Target, UPF0250 protein CAL65_01240: MTADDDTLFDFPCRFPIKAMGLANNDIRPTVAALVREHAADVSDEDIQVTPSRNGKYVSVTVTITATSREQLDTIYLALNDHDAIVMTL

Starting nanobody, numbered sequentially along its chain: QVQLVESGGGMVQPGGSLRLSCAASGFTFRDYAMSWVRRAPGKGPEWVSTISVVLGFTYYADSVKGRFTISRDNAKNTLYLQMNSLKPEDTALYYCARLEEEDETGDFLDHWGQGTQVTVSS

Every structure and binding effect described here comes from computation, not measurement.

What happens with phenylalanine in place of the binder's Ser52, in CDR2?

Prediction: Binding is predicted to be severely impaired. The small serine rests against target Leu89, and with the ring in its place the nanobody cannot be placed reliably on the target. Crowding is a plausible cause. The starting design remains the incumbent, the best design so far and the basis for the next step.

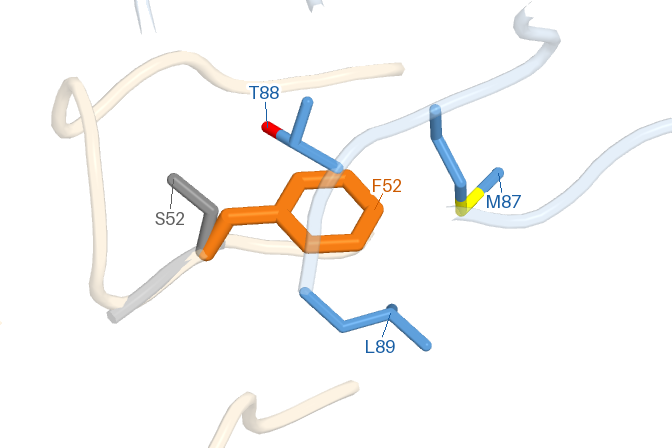
Phenylalanine (orange) in place of Ser52 (gray), overlaid on the earlier pose beside target Met87, Thr88 and Leu89 (blue). The close-ups each come from a single predicted structure, whose polar contacts are dashed; the text goes by what most predictions agree on, which may be fewer bonds.

How does the binder fare with isoleucine in place of Ser52 and methionine in place of Glu104, in CDR3?

Prediction: The pair is disfavored by the calculation and is dropped. Glu104 has no lasting contact to lose, whereas Ser52 touches target Leu89. The variant has no dependable binding geometry, so neither substitution can be singled out.

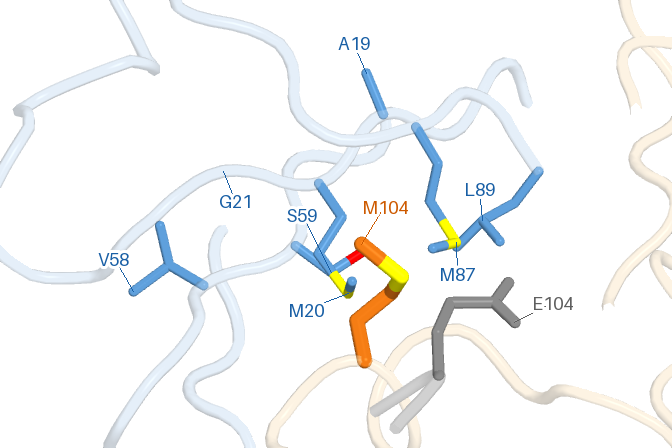
Methionine in place of Glu104, overlaid on the earlier pose near target Met20, Ser59, Met87 and Leu89.

What about glycine in place of Arg30, in CDR1, together with tyrosine in place of Ser52?

Prediction: This is a poorer predicted binder, and the incumbent stays. Glycine removes the side chain that lies against target Leu8, while tyrosine puts bulk beside target Leu89. Either could hurt, but the modelled complex is too uncertain to say.

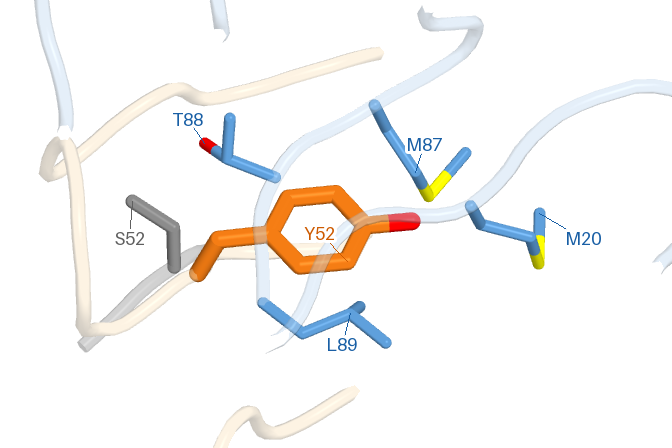
Tyrosine in place of Ser52, overlaid on the earlier pose near target Met20, Met87, Thr88 and Leu89.

What follows from tryptophan in place of Arg30 and serine in place of Val53, in CDR2?

Prediction: Predicted affinity increases, and both substitutions are carried forward. Tryptophan keeps the contact with target Leu8 and extends to Phe9, a nonpolar patch suited to an aromatic ring. Where valine simply leaned on target Leu89, serine hydrogen-bonds to that residue's backbone and to target Tyr76. Elsewhere, binder Asp103 gains a salt bridge to target Arg53, and binder Val54 loses a backbone hydrogen bond to target Arg69. The gain could come from either substitution or both.

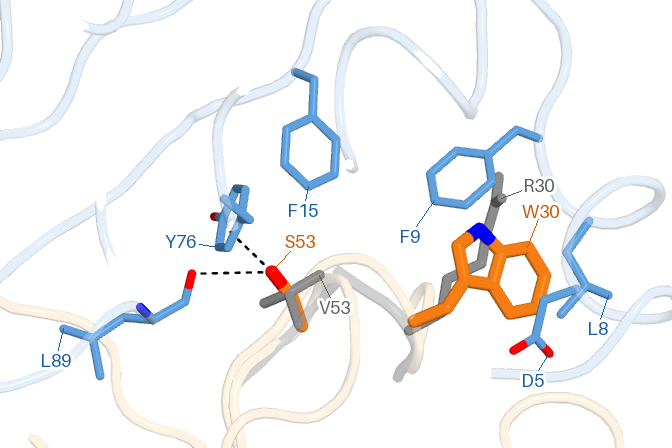
Tryptophan in place of Arg30 and serine in place of Val53, with target Leu8, Phe9, Tyr76 and Leu89.

What does serine in place of the new Trp30 do?

Prediction: The substitution is computed to be unfavorable, so tryptophan stays. Serine makes no stable contact where the ring covered target Leu8 and Phe9. The nanobody also shifts, and its Asp103 loses the salt bridge to target Arg53. This suggests that position 30 needs enough nonpolar surface to reach the patch.

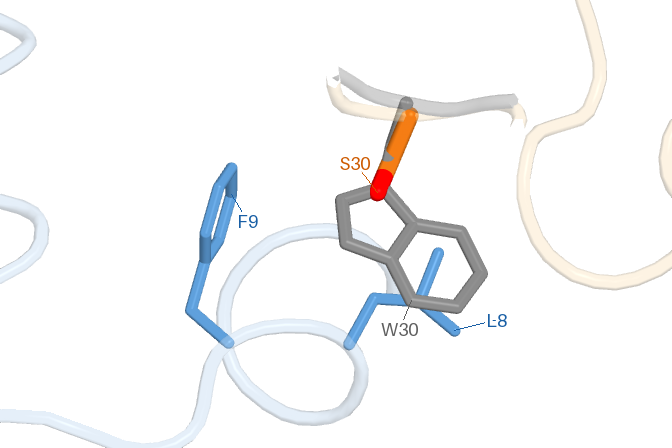
Serine in place of Trp30, with target Leu8 and Phe9.

How does arginine in place of Tyr59, in CDR2, affect binding?

Prediction: The calculation strongly disfavors it, and it is set aside. Tyrosine lies against target Met87 and Thr88 and hydrogen-bonds to Asn80 and Thr88, including the latter's backbone. Arginine can also donate hydrogen bonds, but it yields no trustworthy complex, perhaps because a flexible, charged chain cannot reproduce the ring's fit.

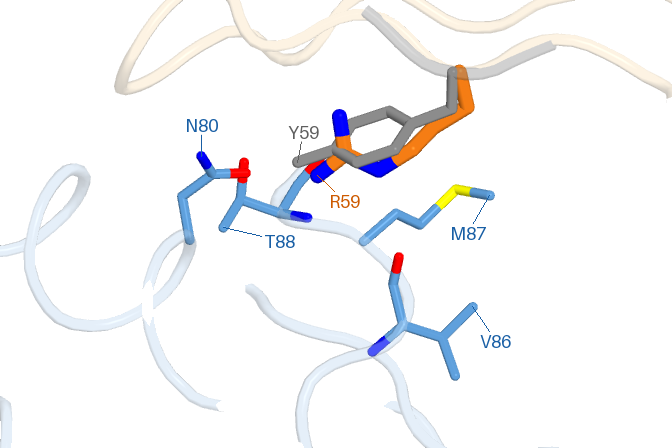
Arginine in place of Tyr59, overlaid on the earlier pose near target Asn80, Val86, Met87 and Thr88.

In CDR3, what comes of isoleucine in place of Glu101 and proline in place of Glu102?

Prediction: The pair is predicted to improve binding, and the variant becomes the incumbent. Glu101 only grazes target Lys18, Thr50 and Ser59, as Glu102 does target Thr50 and Pro51. Isoleucine now settles against target Ser52 and proline against target Met20, although the salt bridge from binder Asp103 to target Arg53 is lost. Exchanging loosely engaged charges for close packing probably helps, and proline may also stiffen the loop.

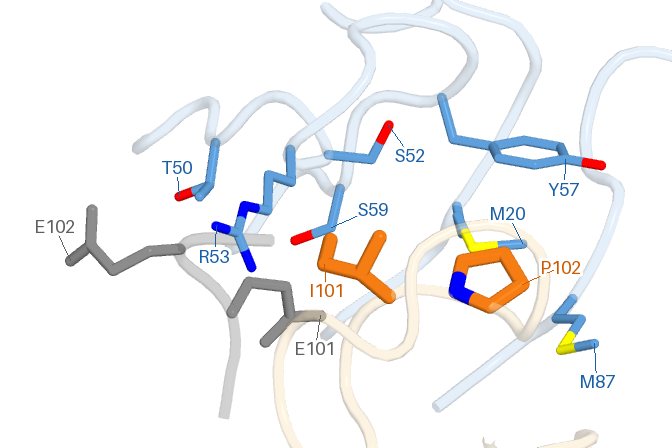
Isoleucine in place of Glu101 and proline in place of Glu102, with the old binder overlaid on the new pose near target Met20, Thr50, Ser52 and Ser59.

What if the binder has asparagine in place of Val54, in CDR2, and serine in place of Ile101?

Prediction: Predicted affinity decreases sharply, and neither is kept. Valine sits among target Phe15, Leu72 and Tyr76. Asparagine still touches Tyr76 and hydrogen-bonds to target Asp73 and the Leu72 backbone, while Ser101 only brushes target Thr50 and Ser52. The new hydrogen bonds apparently fail to repay the nonpolar packing lost across both sites.

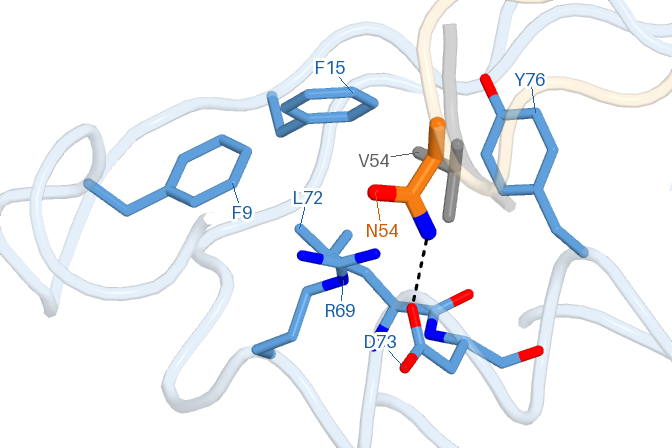
Asparagine in place of Val54, with target Phe15, Leu72, Asp73 and Tyr76.

How does leucine in place of Trp30 compare?

Prediction: Leucine gives a better predicted binder and joins the incumbent. It touches target Leu8 and Phe9 just as tryptophan does, so the contacts alone do not explain the gain. A smaller hydrophobic side chain may simply fit the patch more comfortably.

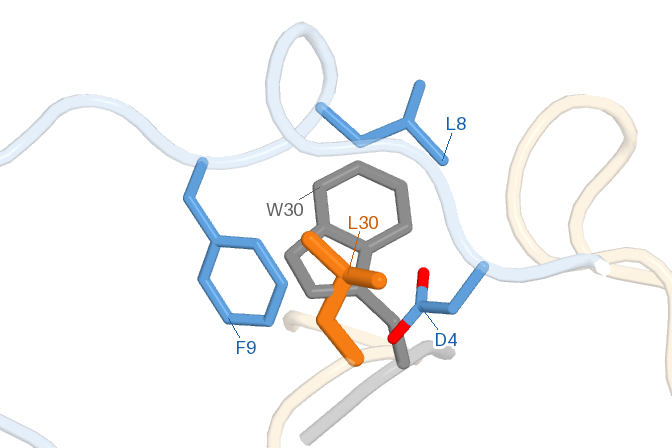
Leucine in place of Trp30, with target Asp4, Leu8 and Phe9.

What is the effect of lysine in place of Val54 combined with serine in place of Tyr59?

Prediction: This step is computed to be highly unfavorable, and the incumbent holds. Lysine leaves valine's site among target Phe15, Leu72 and Tyr76 for Leu8 and Phe9. Serine still touches target Met87 but lacks tyrosine's hydrogen bonds to Thr88. The nanobody moves, bringing its Leu55 against target Phe9, Arg69 and Leu72 while parting its Leu30, Asp31 and Ser53 from target Phe9, Phe15 and Tyr76, respectively. The cost of burying a charge may contribute to this rearrangement.

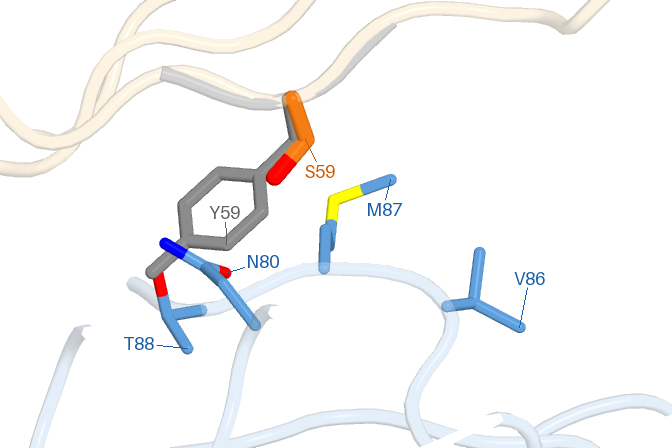
Serine in place of Tyr59, with the old binder overlaid on the new pose near target Asn80, Met87 and Thr88.

What happens with valine in place of Ala33, in CDR1, and asparagine in place of Ser53?

Prediction: The result is a far poorer predicted binder and is discarded. In the incumbent, Ala33 touches target Leu89, and Ser53 hydrogen-bonds to the Leu89 backbone and target Tyr76. Both replacements are larger and may overfill this space, though the variant has no reliable structure to confirm it.

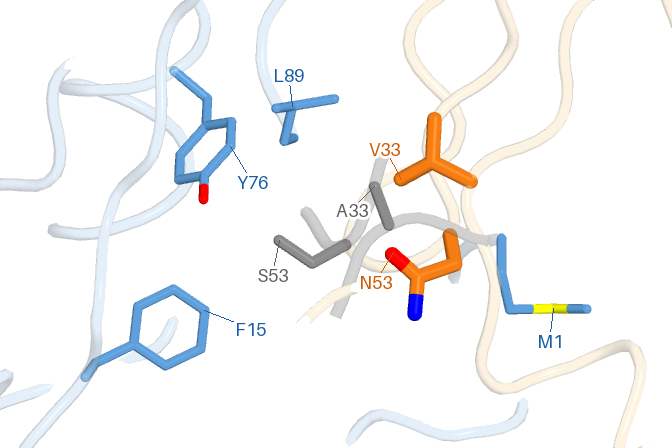
Valine in place of Ala33 and asparagine in place of Ser53, with target Phe15, Tyr76 and Leu89.

What does serine in place of Glu100, in CDR3, do?

Prediction: Predicted binding is essentially unchanged, so glutamate stays. Here it only skims target Lys18, Ser59 and Leu89, and serine has no persistent partner. Binder Ile101 also loses a contact with target Ser59, at no evident cost.

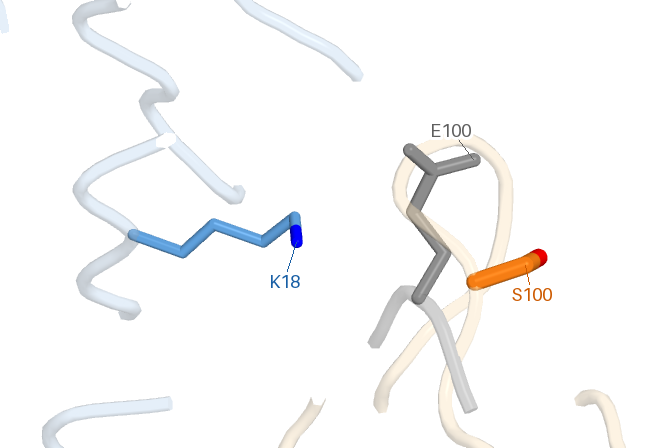
Serine in place of Glu100, with target Lys18.

And tyrosine in place of Pro102?

Prediction: The calculation has no clear preference, and proline is retained. Proline touches target Met20 and Met87, while tyrosine keeps only Met20. Position 102 seems to have room for a larger residue, and proline's rigidity appears dispensable.

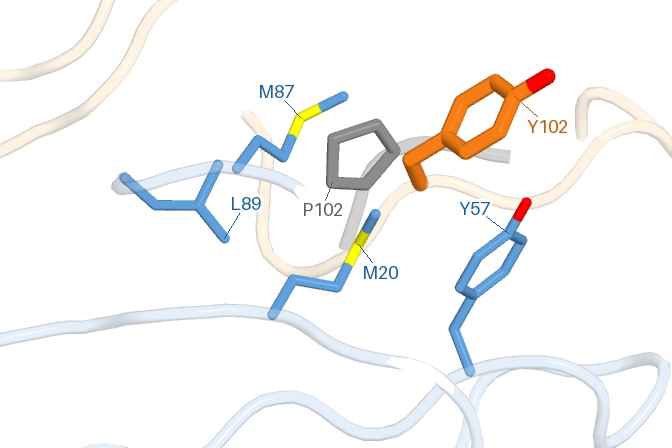
Tyrosine in place of Pro102, with target Met20, Tyr57, Met87 and Leu89.

How does the binder respond to isoleucine in place of Val54 and aspartate in place of Glu100?

Prediction: The pair is computed to be about neutral and is not adopted. Isoleucine meets target Phe15, Leu72 and Tyr76 as valine does, and aspartate stays at the fringe of target Lys18, Ser59 and Leu89. Each substitution preserves the chemistry of its position, which probably explains the similar outcome.

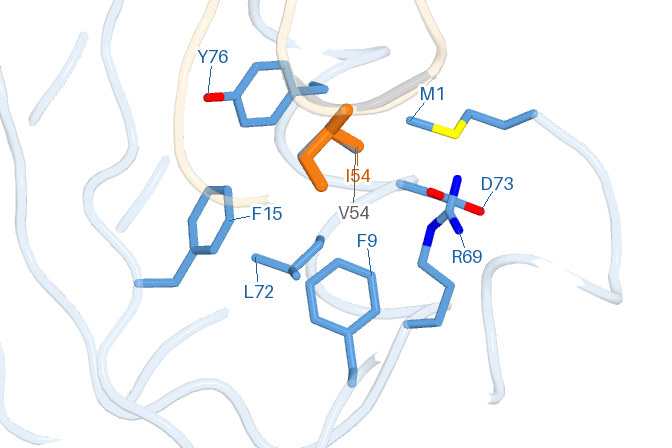
Isoleucine in place of Val54, with target Phe15, Leu72 and Tyr76.

What does isoleucine in place of the binder's Ser52 do on its own?

Prediction: It is strongly disfavored by the calculation, and serine stays. In the incumbent, serine fits against target Thr88 and Leu89, whereas isoleucine leaves the nanobody without a credible placement. Every larger, more hydrophobic residue tried here has accompanied a predicted loss, which suggests a tight space.

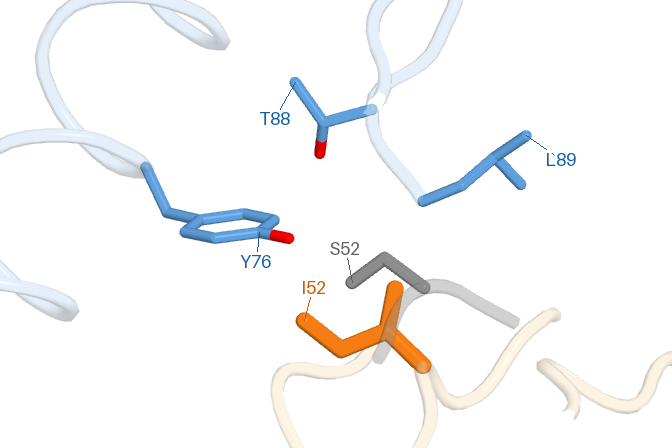
Isoleucine in place of Ser52, with target Tyr76, Thr88 and Leu89.

What about tyrosine in place of Ala33?

Prediction: Predicted affinity decreases steeply, leaving the incumbent as it is. Alanine's methyl group meets target Leu89, and no well-defined complex emerges with tyrosine. As with the earlier variant carrying valine here, lack of room is a likely explanation.

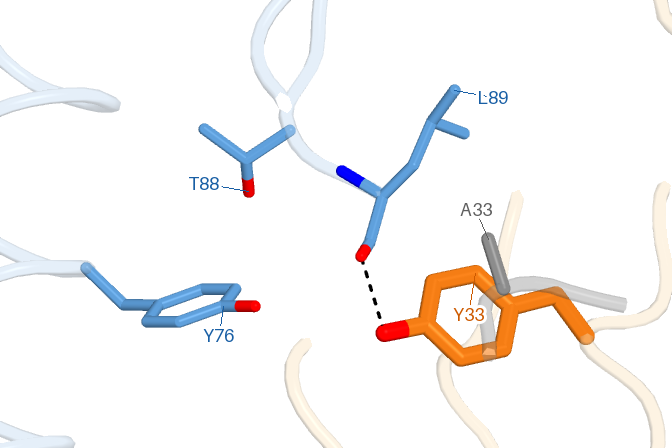
Tyrosine in place of Ala33, with target Tyr76, Thr88 and Leu89.

How does valine in place of Tyr59 fare?

Prediction: It is predicted to impair binding greatly and is not kept. Valine still reaches target Met87 but has no hydroxyl to bond with Thr88, and the binder's framework Trp47 loses its own contact with Met87. Hydrophobicity alone seems insufficient here, with tyrosine's reach and polar tip both likely to matter.

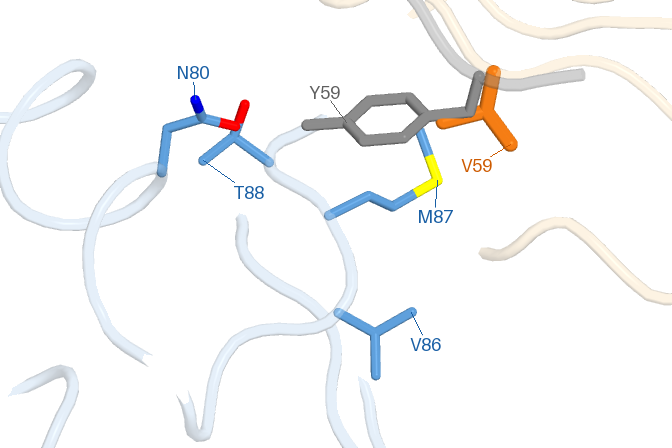
Valine in place of Tyr59, with target Asn80, Val86, Met87 and Thr88.

What follows from phenylalanine in place of Asp31, in CDR1?

Prediction: The substitution is favored by the calculation and enters the incumbent. Aspartate lies against target Phe15 and Pro16, and phenylalanine keeps these while adding Phe9 and Cys13. This nonpolar surface presumably suits a ring better than a carboxylate. Elsewhere, binder Phe57 gains contact with target Thr88, while binder Tyr59 loses its hydrogen bond to the Thr88 side chain but keeps the one to its backbone.

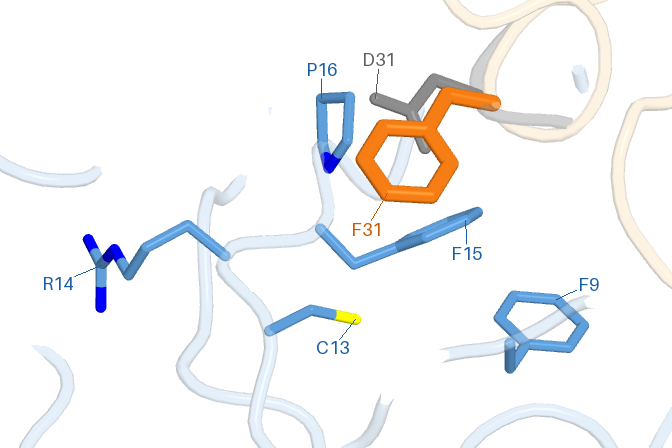
Phenylalanine in place of Asp31, with target Phe9, Cys13, Phe15 and Pro16.

In CDR2, what comes of tyrosine in place of Leu55 and phenylalanine in place of Tyr59?

Prediction: Together they make a poorer predicted binder, and the incumbent stands. Tyr55 touches target Asp73 and Leu77 as leucine does. Phe59 rests on target Met87 and Thr88 but cannot hydrogen-bond to the Thr88 backbone. Binder Thr50 gains contact with Met87, and binder Phe57 loses contact with Thr88. The missing hydrogen bond would fit the other results at position 59, though Tyr55 may share the responsibility.

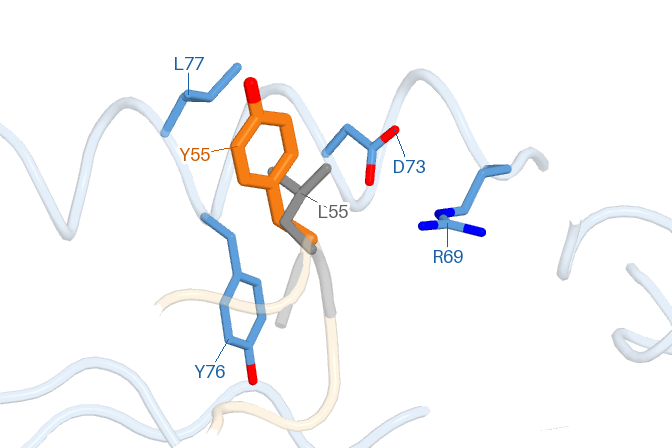
Tyrosine in place of Leu55, with target Arg69, Asp73, Tyr76 and Leu77.

The best design overall carries Leu30, Phe31, Ser53, Ile101 and Pro102. It is a far better predicted binder than the start, and its interface is modelled with confidence.

Final nanobody: QVQLVESGGGMVQPGGSLRLSCAASGFTFLFYAMSWVRRAPGKGPEWVSTISSVLGFTYYADSVKGRFTISRDNAKNTLYLQMNSLKPEDTALYYCARLEIPDETGDFLDHWGQGTQVTVSS

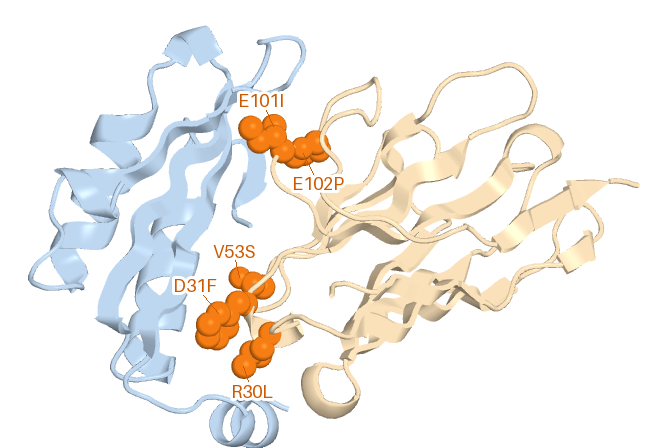
The whole final complex, with the target pale blue, the binder pale orange and the side chains that differ from the start as orange spheres.

Against this target, the predictions favor nonpolar packing around a closely fitted center. In CDR1, they favor leucine at 30 over target Leu8 and Phe9, and phenylalanine at 31 over target Phe9, Cys13, Phe15 and Pro16. In CDR2, valine or isoleucine at 54 suits target Phe15, Leu72 and Tyr76, while binder Leu55 and Phe57 lie along the helix bearing target Leu77. Position 59 does best with tyrosine, whose ring meets target Met87 and whose hydroxyl reaches the Thr88 backbone.

At the center, around target Leu89, small binder residues are preferred: alanine at 33, serine at 52 and a hydrogen-bonding serine at 53. In CDR3, Ile101 and Pro102 are favored as a pair over glutamates, covering the surface around target Met20. Position 102 also accepts tyrosine, and position 100 appears tolerant, although Glu100 forms a salt bridge with target Lys18 in the final model.

The predictions argue against bulk at 33 and 52, a small polar residue at 30, and replacing Tyr59. They also advise against polar or charged side chains at 54, though that evidence comes only from paired substitutions.